Minibinder variants against the acetylase RimI

The starting design is a helical minibinder of 66 residues with no reliably predicted position on its target, the ribosomal protein S18 acetylase RimI from Sphaerotilaceae. All structures here are predictions, and each outcome comes from comparing computed interfaces, not from measurement.

Target sequence: MPQSPLVEKHLTIEPVDPNGVDAMQLMEELNQRLEKITGATGAAGFDPAALHAGRAVFLLARDEQGRPAGCGALRPLEGAGAAPVAELKRMYARAPGRGIGAAVLMALEQAAWGMGYRAIWLQTRRVNAQACAFYRRHGYHDIPLFGRHVGRTDSVCLGKRLQRQEETAWT

Starting design: SKLTLSEVILLIVLWVMMKKPFPGAEEYAKNNPVLKKILEILKENPNISYKELKKKAEEYMKKLKQ

Each candidate is made from the current lead, initially the starting design, and compared with it. Mutations are always in the binder.

The first candidate changes methionine 61 to glutamine in helix 4, where no contacts can yet be assigned. It ranks worse. The binder's placement remains uncertain, so there is no structural explanation.

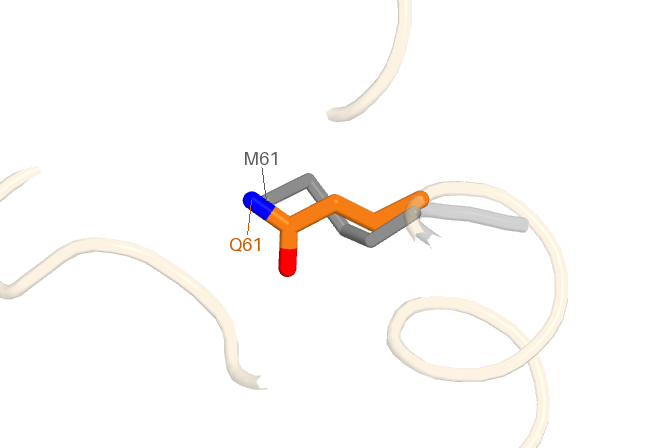
Methionine 61 (gray) to glutamine (orange), with the old binder laid onto the new pose and no target residue (otherwise blue) near enough to draw. These views use one predicted model apiece and draw its polar contacts as dashes; the description keeps to bonds found in a majority of the models.

Serine 6 to asparagine alters a helix 1 residue that also has no assignable partner. The result is a predicted loss, again without a dependable pose to interpret.

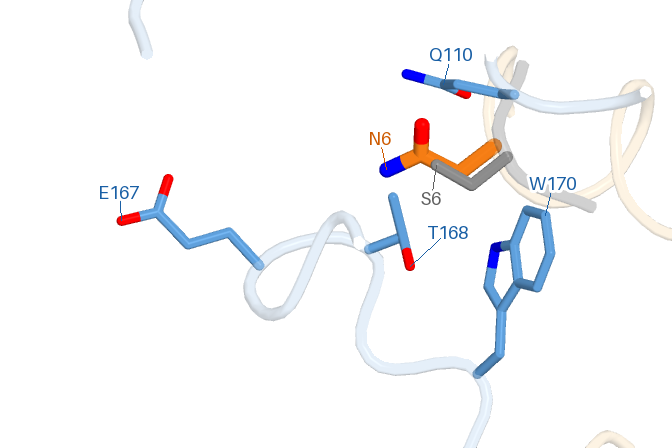
Serine 6 to asparagine, with target Gln110, Glu167, Thr168 and Trp170.

Serine 6 to threonine is paired with valine 8 to glutamine in the same unplaced helix. The pair ranks better and becomes the current lead, now with a defined pose. Thr6 rests against target Thr168, while Gln8 touches target Thr12 and hydrogen bonds to the target backbone at Leu11 and Ile13. Those bonds, impossible for a valine side chain, may locate the helix, though this candidate cannot separate the mutations.

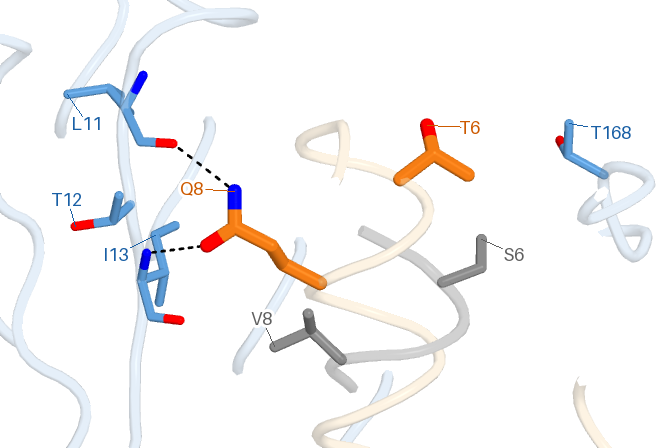
Valine 8 to glutamine and serine 6 to threonine, with target Leu11, Thr12, Ile13 and Thr168.

Lysine 20 to histidine changes a loop residue lying against target Gly54 and Arg55. The predicted gain is large, and the mutation is kept. His20 hydrogen bonds to the target backbone at Gly54 and Ala56 and contacts Arg55 and Met115, while binder Met17 reaches target Trp113. A compact, mostly neutral ring probably suits the neighborhood of an arginine better than a positive lysine does.

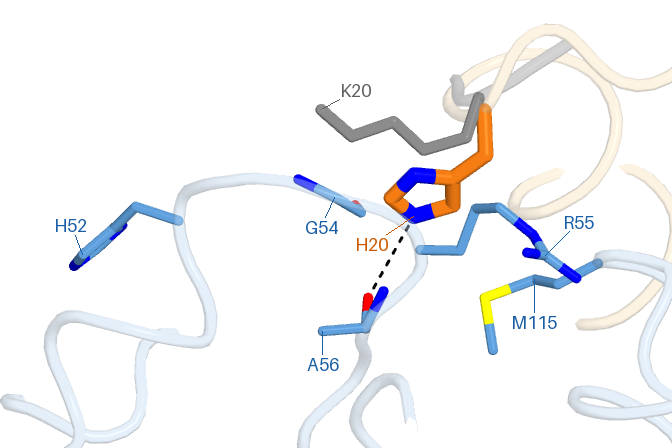
Lysine 20 to histidine, with target Gly54, Arg55, Ala56 and Met115.

In helix 1, leucine 5 to phenylalanine comes with leucine 11 to isoleucine. Binder Leu5 touches target Ile13 and Ala103, and binder Leu11 touches target Trp170. The combination is computed to be unfavorable. Phe5 adds target Val7 and Leu11 to its partners, but Ile11 makes no lasting contact, and binder Leu3's packing and Glu7's hydrogen bond with Trp170 disappear. A looser hold on that tryptophan may outweigh the added packing.

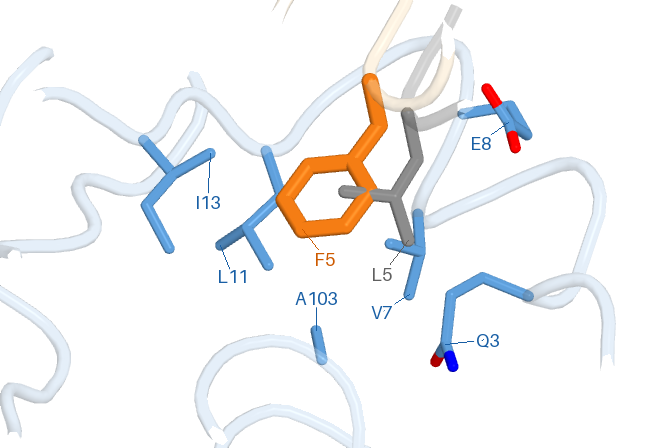
Leucine 5 to phenylalanine, with target Val7, Leu11, Ile13 and Ala103.

Leucine 5 to alanine, alone, shortens the side chain that meets target Ile13 and Ala103. This ranks worse. Alanine holds neither, and binder Met17 and Tyr28 leave target Trp113, suggesting that the helix needs a larger hydrophobic anchor here.

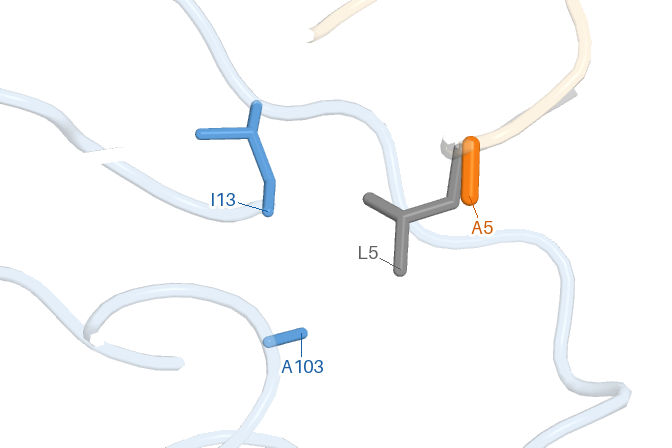
Leucine 5 to alanine, with target Ile13 and Ala103.

Helix 4 receives tyrosine 50 to aspartate and methionine 61 to valine. Tyr50 covers target Glu14 and Pro15, and Met61 meets target Trp170. A large predicted loss follows, and the binder can no longer be placed reliably. Aspartate may repel Glu14, and valine may fall short of Trp170, but their shares are unknown.

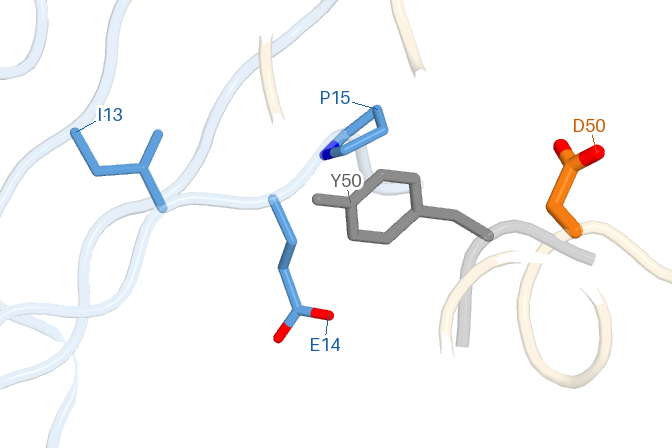
Tyrosine 50 to aspartate, laid onto the earlier pose, with target Ile13, Glu14 and Pro15.

Phenylalanine 22 to glycine removes a loop side chain that lies on target Met115 and Gly116. It is computed to be favorable and joins the current lead. Gly22 has no persistent partner, His20 loses its hydrogen bonds to the target backbone, and binder Met17 leaves target Trp113. The contacts do not explain the gain, though glycine may let the loop relax.

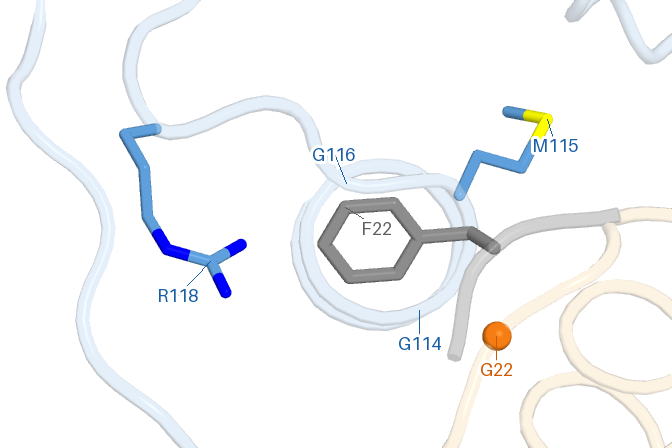
Phenylalanine 22 to glycine, with target Gly114, Met115, Gly116 and Arg118.

Glutamine 8 to valine restores the starting residue where the binder bonds to the backbone of target Leu11 and Ile13. The candidate ranks worse. Valine only leans on Ile13, and the salt bridge from binder Lys54 to target Glu14 is lost. This isolates the value of Gln8, which likely lies in its amide's pairing with the backbone.

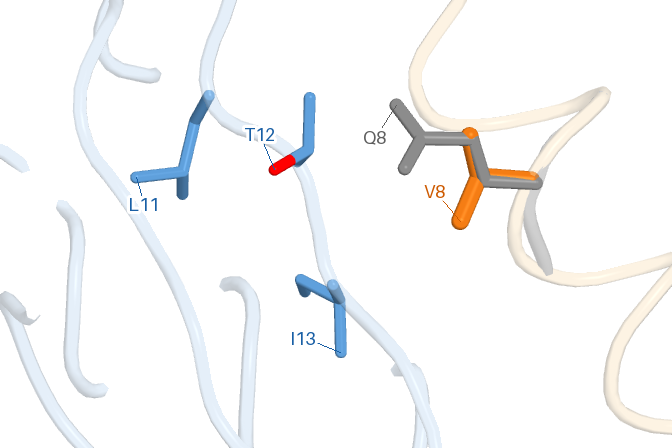
Glutamine 8 to valine, with target Leu11, Thr12 and Ile13.

Threonine 6 to serine reverts a residue that now sits against target Ala169. The ranking is about the same, and Thr6 stays. Serine only grazes Ala169, so threonine's methyl group seems to add little.

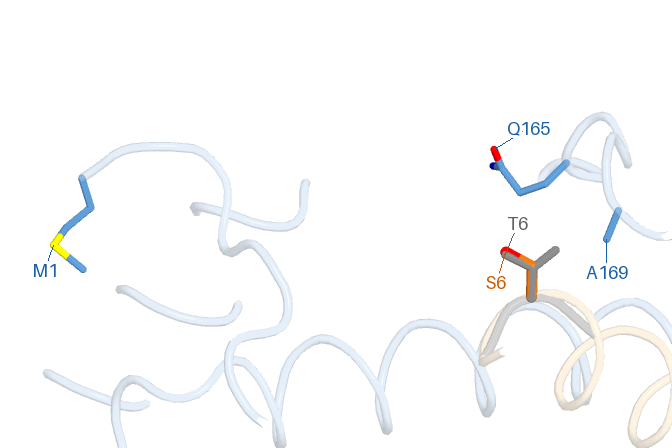
Threonine 6 to serine, with target Met1, Gln165 and Ala169.

Alanine 29 to glutamine in helix 2 accompanies asparagine 32 to arginine in the following loop. Ala29 has no regular target partner, while Asn32 touches target Glu167. The pair ranks far worse and leaves the pose uncertain. Larger side chains might disturb the binder's fold or crowd the target's tail, but no contacts are available to tell.

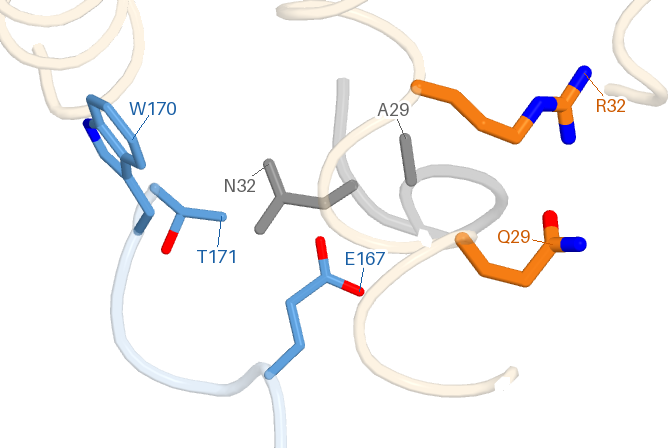
Asparagine 32 to arginine and alanine 29 to glutamine, laid onto the earlier pose, with target Glu167, Trp170 and Thr171.

Another candidate combines glutamate 27 to aspartate with lysine 54 to tyrosine. Glu27 brushes target Arg164, and Lys54 forms the salt bridge with target Glu14. The predicted effect is neutral, so neither is kept. Asp27 still brushes Arg164, Tyr54 skims target His10 and Thr12, and binder Lys2 picks up His10. The salt bridge appears dispensable, or is offset by the new contacts.

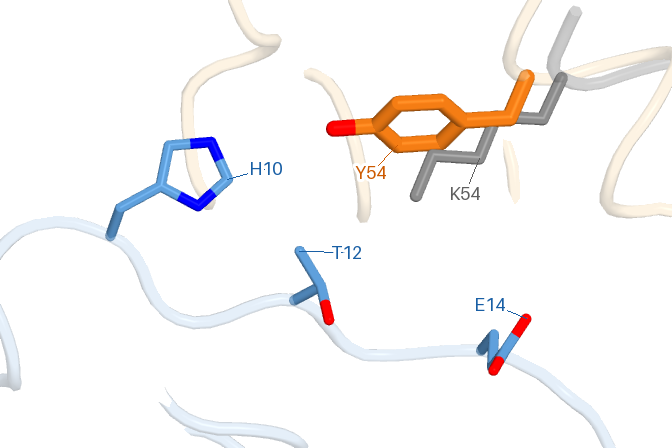
Lysine 54 to tyrosine, with target His10, Thr12 and Glu14.

Leucine 35 to phenylalanine enlarges a helix 3 residue touching target Glu167 and Trp170. It brings a predicted loss. Phe35 retains only Trp170, which loses its hydrogen bond with binder Glu7 and its contact with binder Ile38. The ring probably crowds its neighbors around the tryptophan.

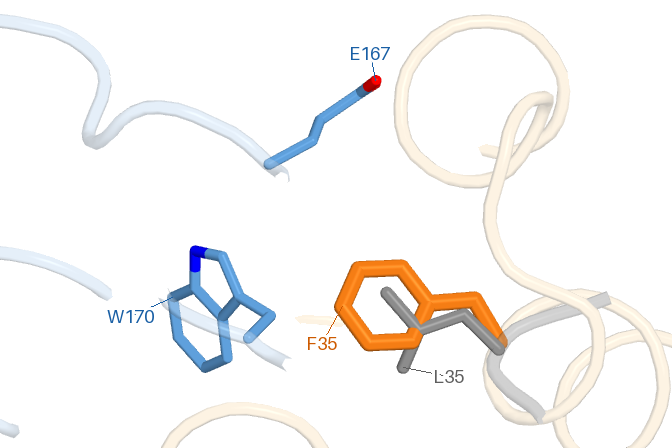
Leucine 35 to phenylalanine, with target Glu167 and Trp170.

Valine 13 to phenylalanine changes a helix 1 contact with target Gln110. This is computed to be unfavorable. Phe13 reaches target Trp113, Gly114 and Gln165, but binder Tyr28 loses its packing and backbone hydrogen bond with target Arg164. The added bulk may displace the target's tail.

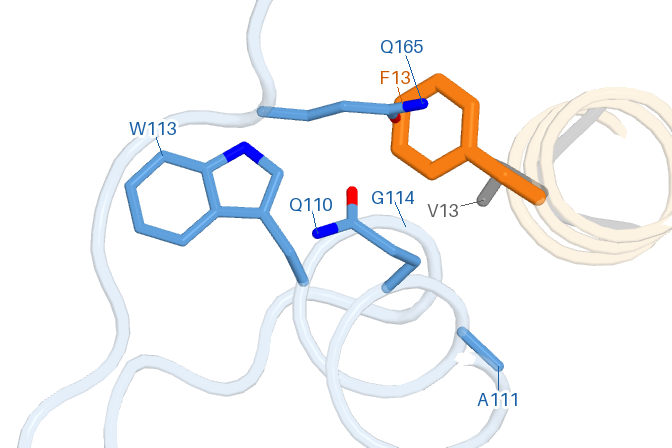
Valine 13 to phenylalanine, with target Gln110, Trp113, Gly114 and Gln165.

Leucine 10 to tyrosine and tyrosine 28 to histidine replace residues contacting target Trp170 and Arg164, respectively. Together they rank worse. Tyr10 keeps Trp170 and adds hydrogen bonding to target Thr168, whereas His28 has no stable contact. Losing Arg164 is a plausible cause, though neither mutation is isolated.

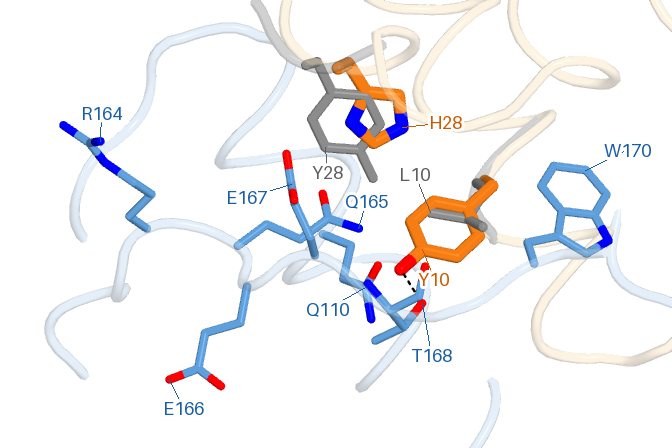
Leucine 10 to tyrosine and tyrosine 28 to histidine, with target Arg164, Thr168 and Trp170.

Glutamate 7 to tryptophan is combined with valine 13 to histidine. Glu7 lies against target Trp170 and hydrogen bonds to it, and Val13 meets target Gln110. The pair is computed to be strongly unfavorable. Trp7 hardly reaches Trp170, and although His13 bonds to the Gln110 backbone, binder Tyr28 again parts from target Arg164. Both mutations may unsettle the tail.

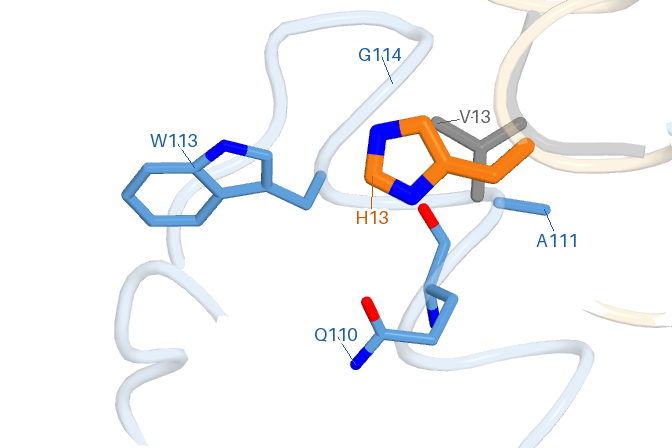
Valine 13 to histidine, with target Gln110, Ala111, Trp113 and Gly114.

Leucine 10 to serine puts a small polar group where leucine meets target Trp170. The ranking is essentially unchanged, and the current lead stands. Ser10 hydrogen bonds to Trp170 as binder Glu7 stops doing so, and binder Tyr28 gains target Trp113, so the exchanges may balance.

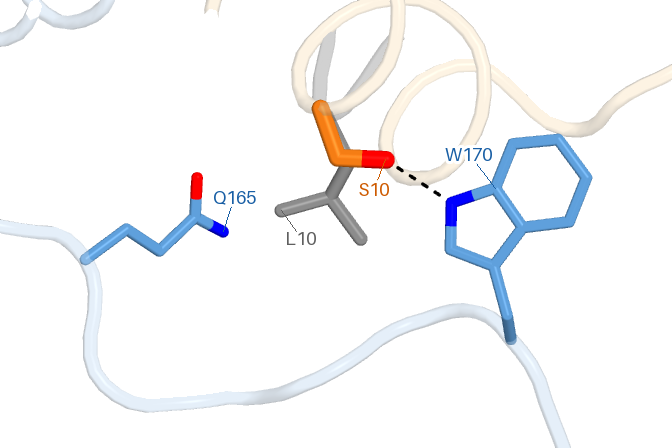
Leucine 10 to serine, with target Gln165 and Trp170.

Isoleucine 9 to leucine comes with histidine 20 to lysine. Ile9 sits on target Met106, Ala107 and Gln110, and His20 on target Arg55 and Met115. The outcome is a predicted loss. Leu9 keeps the same partners, while Lys20 retains only Met115. Given the earlier result at position 20, lysine is the likelier cause.

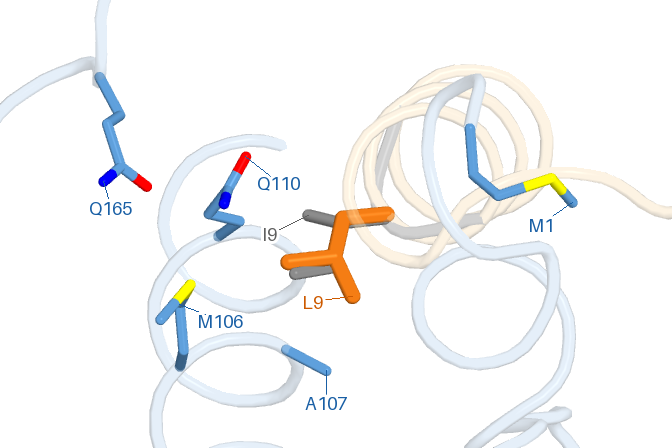
Isoleucine 9 to leucine, with target Met106, Ala107 and Gln110.

The best design overall carries serine 6 to threonine, valine 8 to glutamine, lysine 20 to histidine and phenylalanine 22 to glycine. It ranks far better than the start and has a confidently predicted interface.

Final design: SKLTLTEQILLIVLWVMMKHPGPGAEEYAKNNPVLKKILEILKENPNISYKELKKKAEEYMKKLKQ

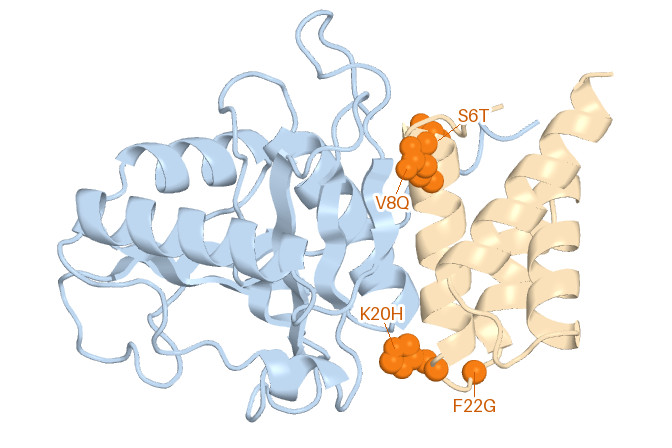
The final complex, with the target pale blue, the binder pale orange and side chains that differ from the start as orange spheres.

The predictions favor a binder whose first helix lays Leu5, Ile9, Ile12, Val13 and Val16 across the target's strand around Ile13 and its helix from Ala103 to Met115. They prefer leucine to alanine at binder position 5, a backbone-bonding glutamine at 8 and a compact valine at 13. In the binder's following loop, they favor histidine at 20, beside target Arg55, and glycine at 22. Positions 6 and 10 each tolerate serine, and the Lys54 salt bridge appears optional.

The predictions also favor enclosing target Trp170 with aliphatic side chains, including binder Leu11, Leu35, Ile38 and Met61, and offering it a hydrogen bond partner such as Glu7. Binder Tyr28, Asn32 and Tyr50 look worth keeping, although each is changed only in a pair. The changes to avoid are aromatic bulk at binder positions 13 and 35, lysine at 20 and, less certainly, an acidic residue facing target Glu14.